# Redesigning a nanobody against a Pseudomonas DUF7673 family protein

The target, a DUF7673 family protein from Pseudomonas, or possibly one domain of it: MKYSLCHALAEVFDYQQRRPAAVAAGKAALERLYPVALGHSGQSEVIGNFLLGLYDGDRHRFNLTQLRRLDLALFDDCMLVLAMDYLPEVEIHERIPGNDSIWRQLHEQWDNKAVTS

The starting binder, a nanobody: QVQLQESGGGLEQAGDSLRLSCAASGLTSDLKVSGWFRQAPGKEREFVAYIKLDTGYAYYTNSVKGRFTISRDNAKNTVYLQMNSLKPEDTAVYYCARSTRSSGRLFPSDYDYWGQGTQVTVSS

A model of the two together, with the target as the first chain:
Amino acid sequence: MKYSLCHALAEVFDYQQRRPAAVAAGKAALERLYPVALGHSGQSEVIGNFLLGLYDGDRHRFNLTQLRRLDLALFDDCMLVLAMDYLPEVEIHERIPGNDSIWRQLHEQWDNKAVTS
Amino acid sequence: QVQLQESGGGLEQAGDSLRLSCAASGLTSDLKVSGWFRQAPGKEREFVAYIKLDTGYAYYTNSVKGRFTISRDNAKNTVYLQMNSLKPEDTAVYYCARSTRSSGRLFPSDYDYWGQGTQVTVSS
Repeated sequence: MKYSLCHALAEVFDYQQRRPAAVAAGKAALERLYPVALGHSGQSEVIGNFLLGLYDGDRHRFNLTQLRRLDLALFDDCMLVLAMDYLPEVEIHERIPGNDSIWRQLHEQWDNKAVTS
Repeated sequence: QVQLQESGGGLEQAGDSLRLSCAASGLTSDLKVSGWFRQAPGKEREFVAYIKLDTGYAYYTNSVKGRFTISRDNAKNTVYLQMNSLKPEDTAVYYCARSTRSSGRLFPSDYDYWGQGTQVTVSS
């Protein structure tokens, strides 16, 4: 019991020490990803749907195999965003202050075209 | 079903304050979030603020941050929007909305229940 508690506390402490770097990397990755998502390429569509899936997974179901279509740098950025989004202290759209207009644009571009019927 | 009743709208001068209320009644136990939207003449309904009913966490559109405060009183099933330092561009019909969803809060389509709206007019 005492040994197991000490081990568990050490794991939580280690994660807490690494968490700020993971959040910083994820925010930087998100800032690289959203301009691509606002483009018109096939990778834009993958990243746009990926980000909307994180915004509202109940309505924006994301096909994970679409990640195979991404250049490696974009794929790595998606992984950094997922690592940041693991702990839901805030929502993905809250990570970049004042960016509700960007999320409105993402929604218009990738959700409005799929909303009919 | 849930019914929402808005109150508190009116005519104000720039720089003044106004408090809107939104009372919910009916089957309210599954509500997760409450939001405020506004619609100026000739414009689409736009997001203003939301509050997570369980935690009290509040989020604001940039143009109202620092001026508006959303709050809740869960015992009364009521959400408030305190609007300080009003500007003429705040003139709109304000709608309260509530949702049972755990995600998606920035768009009107994210919300299940809506009030009828209350007019806020700010003159210079």

Residues are numbered sequentially along each chain, not by an antibody scheme. Every structure and outcome here is computed, and none rests on a binding measurement.

On the target, the site combines helical residues (Tyr55, His93, Glu94, Asp100, Trp103, Arg104, His107) with loop residues (Asp56, Arg59, Glu91). The nanobody's CDR2 faces Glu91, His93 and Glu94, while its CDR3 runs past Asp56 and Tyr55 toward Trp103. Each trial makes substitutions in the template, meaning the best design so far, and is compared with it.

## Trial 1: Arg101→Ser + Arg105→Glu + Asp110→Asn

In CDR3, Arg101 and Arg105 form salt bridges with the target's Asp56 and Glu91, and Asp110 hydrogen-bonds to its Tyr55. Can replacing all three be regarded as beneficial? No, it is predicted to be detrimental, and no reliable binding mode emerges. Glu105 may repel the target's Glu91, but the three effects cannot be separated.

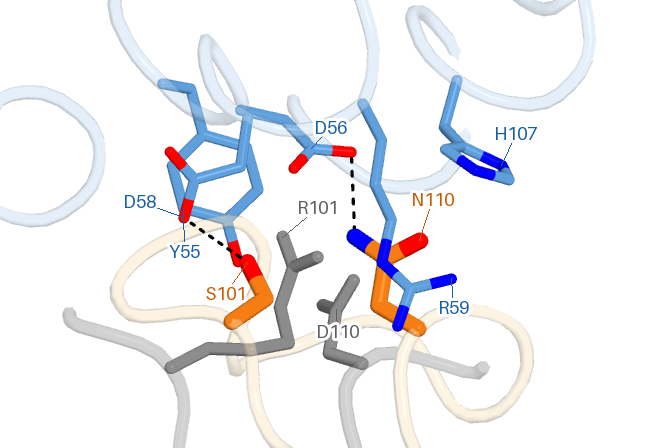
Asp110→Asn and Arg101→Ser near the target's Tyr55, Asp56 and Arg59, with old side chains gray, new ones orange and target residues blue. The close-ups each come from a single predicted structure, whose polar contacts are dashed; the description keeps to bonds found in a majority of the models.

## Trial 2: Arg101→Lys + Ser103→Phe + Asp110→Ser

The binder's Arg101 and Ser103 both engage the target's Asp56, and Asp110 bonds to its Tyr55. Briefly, what does this trio do to predicted binding? It impairs it, leaving the placement uncertain. Lysine keeps the charge, so the bulky phenylalanine or the loss of Asp110 may matter more.

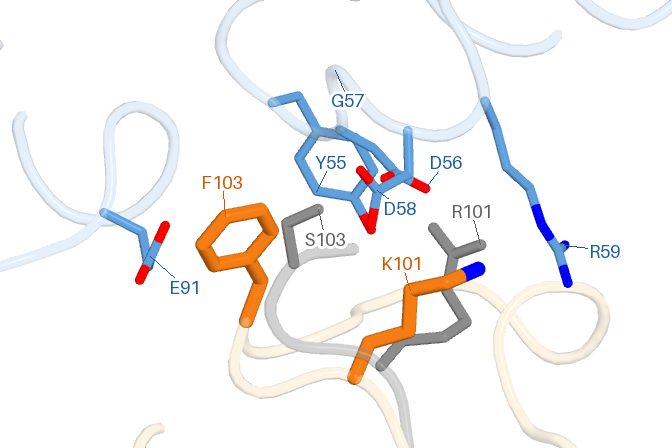
Ser103→Phe and Arg101→Lys, laid onto the template's pose, near the target's Tyr55, Asp56 and Arg59.

## Trial 3: Gly104→Asn

Gly104 in CDR3 only grazes the target's Tyr55 and Asp56. Does the asparagine variant lose affinity? Yes, predicted affinity is lost, and the complex cannot be modelled with confidence. Glycine may allow a backbone turn or a close approach that a side chain hinders.

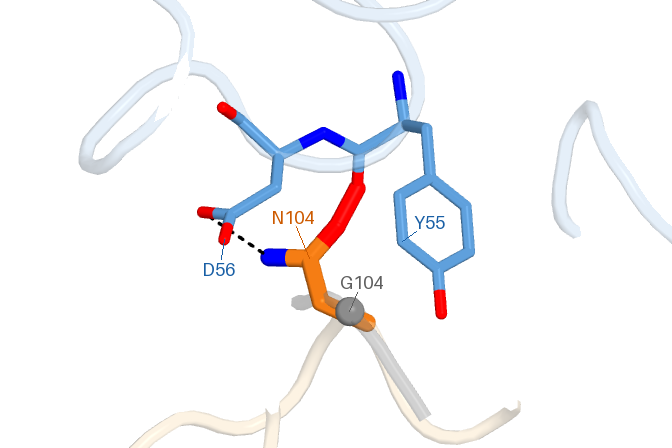
Gly104→Asn beside the target's Tyr55 and Asp56.

## Trial 4: Leu106→Gly

Leu106 in CDR3 rests against the target's Tyr55, His93, Asp100 and Trp103, and its backbone bonds to Tyr55. Is the glycine variant a stronger binder than the template? No, it is predicted to be weaker, with no dependable pose. Removing the side chain probably leaves a gap among the target's rings.

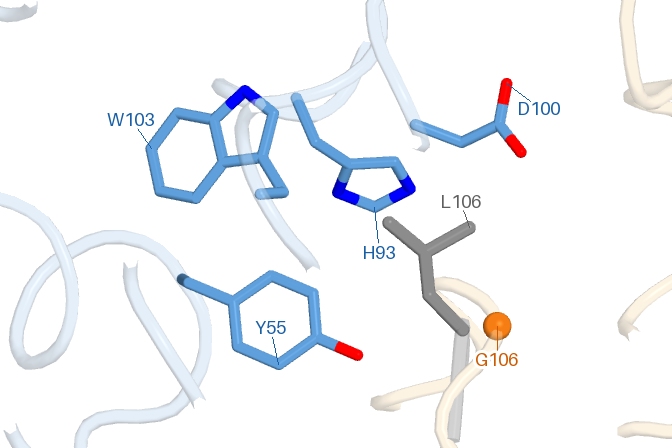
Leu106→Gly, laid onto the template's pose, with the target's Tyr55, His93, Asp100 and Trp103.

## Trial 5: Gly104→Phe

Can an aromatic ring be regarded as beneficial where the binder's Gly104 brushes the target's Tyr55 and Asp56? No, it is computed to be detrimental, and the docking is uncertain. Since asparagine also fares worse, the position seems to need glycine's smallness or flexibility.

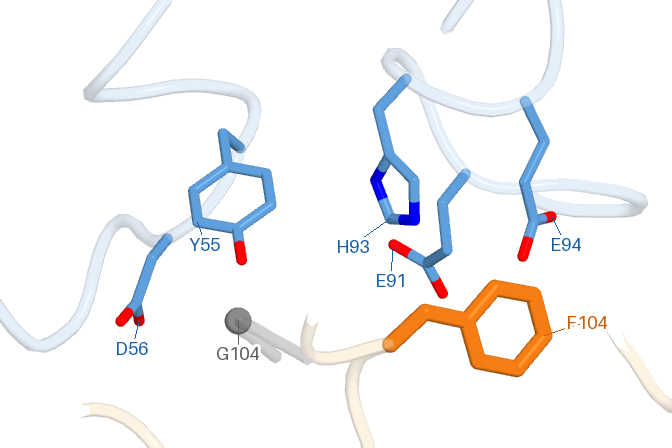
Gly104→Phe, laid onto the template's pose, near the target's Tyr55, Asp56 and His93.

## Trial 6: Arg101→Pro

The binder's Arg101 pairs with the target's Asp56 but also lies near its like-charged Arg59. What does proline do to binding? It is predicted to impair it, and no convincing complex results. Proline cannot donate a hydrogen bond to Asp56, and its ring may distort the loop.

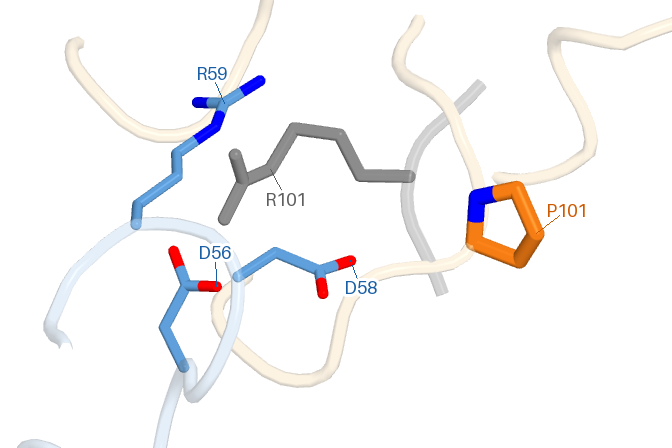
Arg101→Pro near the target's Asp56, Asp58 and Arg59.

## Trial 7: Tyr57→Met

Tyr57 in CDR2 lies against the target's Glu94 and hydrogen-bonds to it. Does the methionine variant lose affinity? No, predicted affinity is roughly preserved. Met57 makes only glancing contact with the target's Glu89 and Glu94. Elsewhere, the binder's Arg105 gains packing against Glu91 while Ser103 loses its packing against Asp56. The tyrosine's contacts appear dispensable.

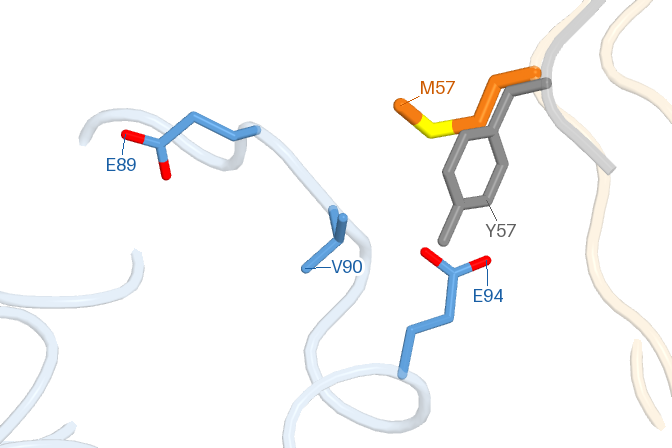
Tyr57→Met with the target's Glu89, Val90 and Glu94.

## Trial 8: Tyr57→Arg

The template still has Tyr57 bonded to the target's Glu94. Is an arginine variant a stronger binder? Yes, it is predicted to be stronger, and it becomes the template. Arg57 forms a salt bridge with Glu94, lies against the target's Val90 and hydrogen-bonds to the backbone of its Glu89. A long, positive side chain probably suits this acidic patch better than a neutral one.

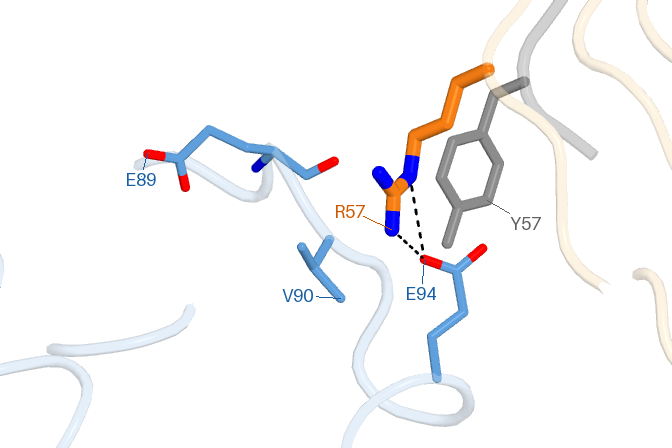
Tyr57→Arg with the target's Glu89, Val90 and Glu94.

## Trial 9: Tyr50→Leu

Tyr50 in CDR2 hydrogen-bonds to the target's His93 and Glu94. Can leucine be regarded as beneficial here? No, it is predicted to be highly detrimental, with no trustworthy pose. Leucine has no hydroxyl, so it cannot supply those bonds.

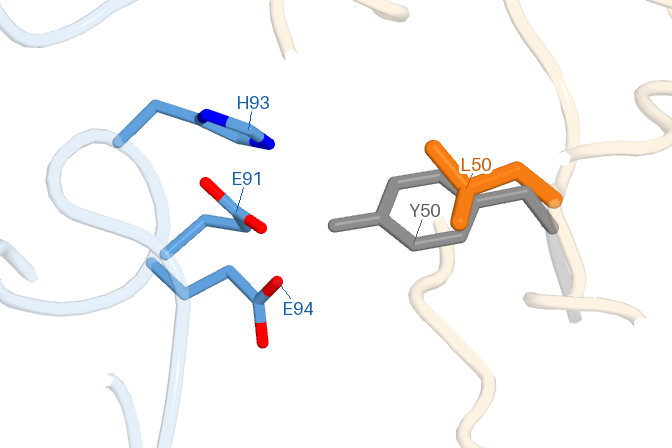
Tyr50→Leu near the target's Glu91, His93 and Glu94.

## Trial 10: Tyr50→Thr

Threonine, like the binder's Tyr50 that bonds to the target's His93 and Glu94, carries a hydroxyl. What does this swap do to predicted binding? It impairs it severely, again without a settled pose. The position probably needs a hydroxyl held out at the length of a tyrosine ring.

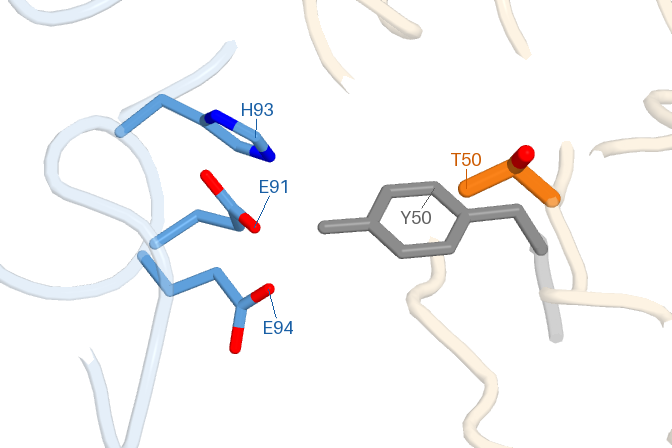
Tyr50→Thr near the target's Glu91, His93 and Glu94.

## Trial 11: Tyr59→Phe + Ser102→Gln + Leu106→Tyr

Tyr59 in CDR2 leans on the target's Glu94. In CDR3, Ser102 bonds to the target's Asp58, and Leu106 nestles against its Tyr55, His93 and Trp103. Does the triple variant lose affinity? Yes, much predicted affinity is lost, and its placement is unresolved. Tyrosine may crowd the space leucine fills, though either other substitution could be responsible.

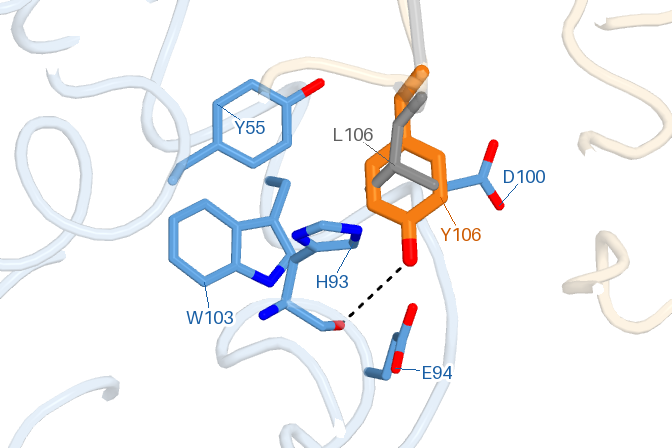
Leu106→Tyr among the target's Tyr55, His93, Asp100 and Trp103.

## Trial 12: Leu106→Asp

The binder's Leu106 sits among the rings of the target's Tyr55, His93 and Trp103. Is the aspartate variant a stronger binder than the template? No, it is predicted to be far weaker, with no reliable binding mode. Burying a charge there is probably costly, especially near the target's Asp100.

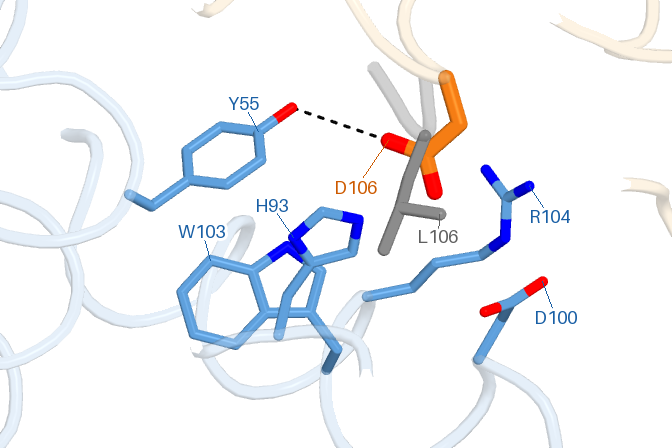
Leu106→Asp among the target's Tyr55, His93, Asp100 and Trp103.

## Trial 13: Phe107→Ala

Phe107 in CDR3 presses against the target's Tyr55, Trp103, Arg104 and His107. Can alanine be regarded as beneficial? No, it is computed to be highly detrimental, and the pose becomes uncertain. A methyl group presumably cannot cover the broad surface that the ring does.

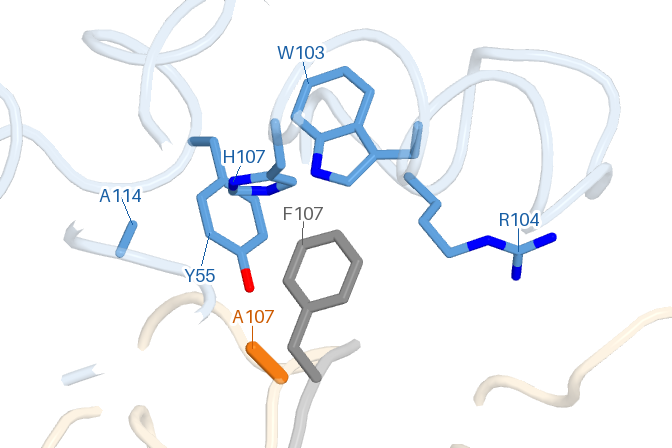
Phe107→Ala with the target's Tyr55, Trp103, Arg104 and His107.

## Trial 14: Arg105→Gly

The binder's Arg105 makes a salt bridge with the target's Glu91 and a backbone hydrogen bond to its Tyr55. What does glycine do to predicted binding? It improves it greatly, and this variant becomes the template.

Gly105 keeps the backbone bond, and the binder's Lys52 now packs against Glu91. The salt bridge is gone, as are the bonds from the binder's Arg57 to the Glu89 backbone and from Ser102 to Asp58. These contacts alone do not explain the gain. Glycine may relax the loop, or ease crowding of positive side chains around Glu91.

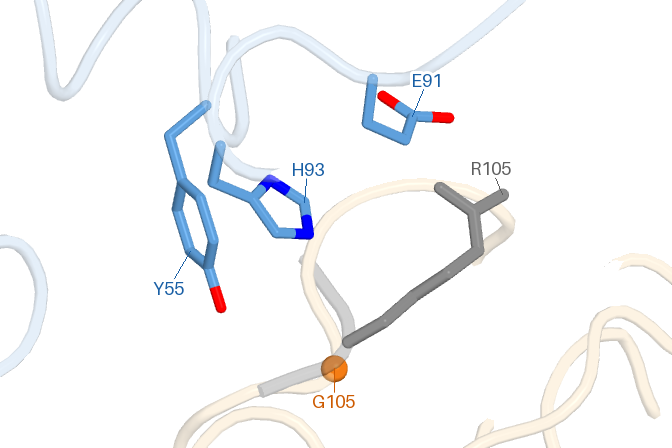
Arg105→Gly near the target's Tyr55, Glu91 and His93.

## Trial 15: Arg57→Val + Tyr59→Arg + Ser109→Ile

The binder's Arg57 now pairs with the target's Glu91 and Glu94, Tyr59 leans on Glu94, and the backbone of Ser109 in CDR3 bonds to the target's Arg59. Does this variant lose affinity? Yes, the predicted loss is large.

Val57 holds no steady contact, and the binder's new Arg59 lies against Glu94 without a salt bridge. Ile109 packs against the target's Arg59 in place of the hydrogen bond, while the binder's Lys52 and Arg101 lose packing. Losing Arg57's salt bridges is a plausible cause, though it is not tested alone.

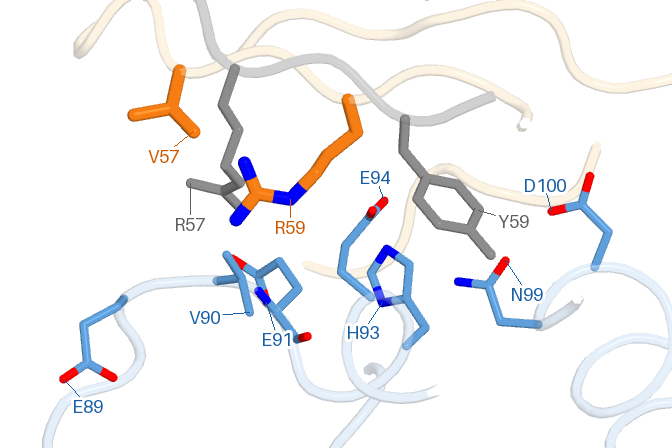
Tyr59→Arg and Arg57→Val near the target's Val90, Glu91 and Glu94.

## Trial 16: Tyr59→Leu + Arg101→Leu + Asp110→Leu

The binder's Tyr59 rests on the target's Glu94, Arg101 pairs with its Asp56, and Asp110 engages its Tyr55 and Arg59. Is the three-leucine variant a stronger binder than the template? No, it is predicted to be far weaker, with no credible pose. Nonpolar side chains probably leave these polar target groups without partners, though no single substitution can be blamed.

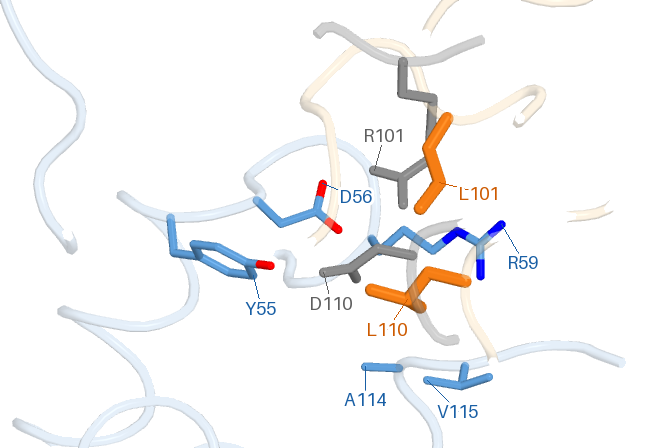
Asp110→Leu and Arg101→Leu near the target's Tyr55, Asp56 and Arg59.

## Trial 17: Arg101→Ser + Ser103→Gly + Ser109→Lys

The binder's Arg101 pairs with the target's Asp56 while touching its like-charged Arg59. Ser103 lies against Asp56, and the Ser109 backbone bonds to that same arginine. Can this combination be regarded as beneficial? Yes, it is predicted to be beneficial, and it becomes the template.

Ser101 hydrogen-bonds to Asp56 and still touches Arg59, Gly103 barely meets the target, and Lys109 lies along the target's His107 to form a salt bridge with its Asp111. The binder's Ser99 gains a bond to Arg59, and the backbones of Ser102 and Gly104 gain bonds to the target's Asp58 and His93. Framework Thr61 loses its bond to the target's Asp100.

Less repulsion, a new salt bridge and a better-seated loop may all contribute. Arg101→Ser is also part of trial 1, which shows why a group's outcome cannot be assigned to one member.

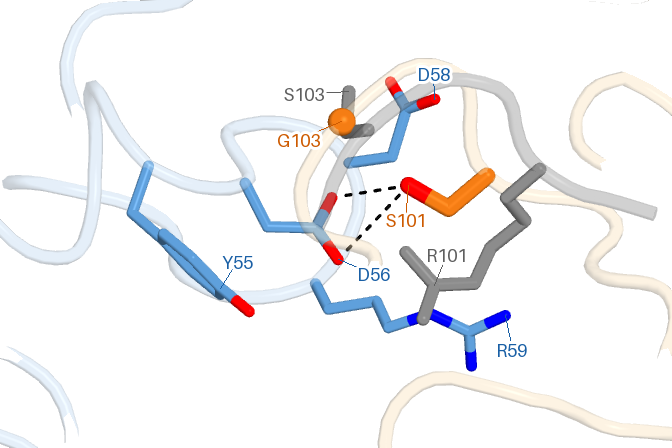
Arg101→Ser and Ser103→Gly near the target's Tyr55, Asp56, Asp58 and Arg59.

## Trial 18: Leu106→Gly

In this template, the binder's Leu106 contacts the target's Tyr55 and His93. What does glycine do to predicted binding now? It impairs it, as in trial 4. The backbone bond to Tyr55 survives, but the packing disappears, as does the bond from the binder's Gly104 to His93. Leucine seems both to fill space and to steady the loop.

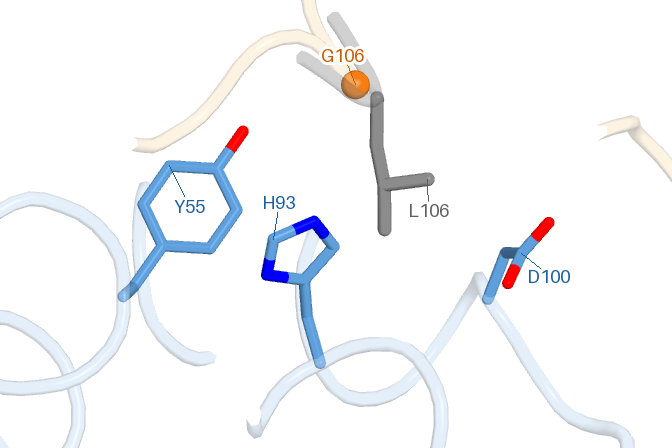
Leu106→Gly with the target's Tyr55, His93 and Asp100.

## What this target wants from a binder

The best design comes from trial 17 and carries Tyr57→Arg + Arg101→Ser + Ser103→Gly + Arg105→Gly + Ser109→Lys. Its interface is modelled with confidence, and it is predicted to bind far better than the starting nanobody.

Its sequence: QVQLQESGGGLEQAGDSLRLSCAASGLTSDLKVSGWFRQAPGKEREFVAYIKLDTGRAYYTNSVKGRFTISRDNAKNTVYLQMNSLKPEDTAVYYCARSTSSGGGLFPKDYDYWGQGTQVTVSS

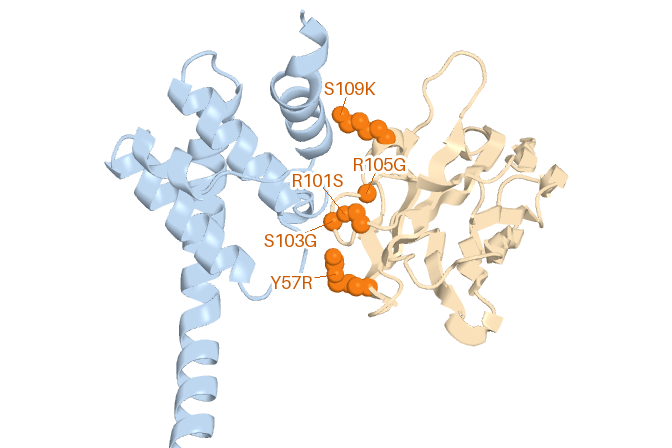
The final complex, with the target pale blue, the binder pale orange and side chains that differ from the start as orange spheres.

In CDR2, the predictions favor Tyr50 reaching the target's His93 and Glu94, and positive side chains at 52 and 57 facing its Glu91 and Glu94. In CDR3, they favor glycines at 104 and 105, whose backbones bond to the target's Tyr55, followed by hydrophobic Leu106 and aromatic Phe107 against the surface around that tyrosine. Ser101, Gly103 and Lys109 are favored as a group. The binder's Tyr59 and Asp110 are reasonable to keep, though neither is tested alone.

The predictions disfavor shortening Tyr50 or Phe107, stripping Leu106 or making it acidic, adding a side chain at 104, and placing proline at 101. Nor do they reward every salt bridge: this acidic site favors arginine at binder position 57, but glycine over arginine at 105.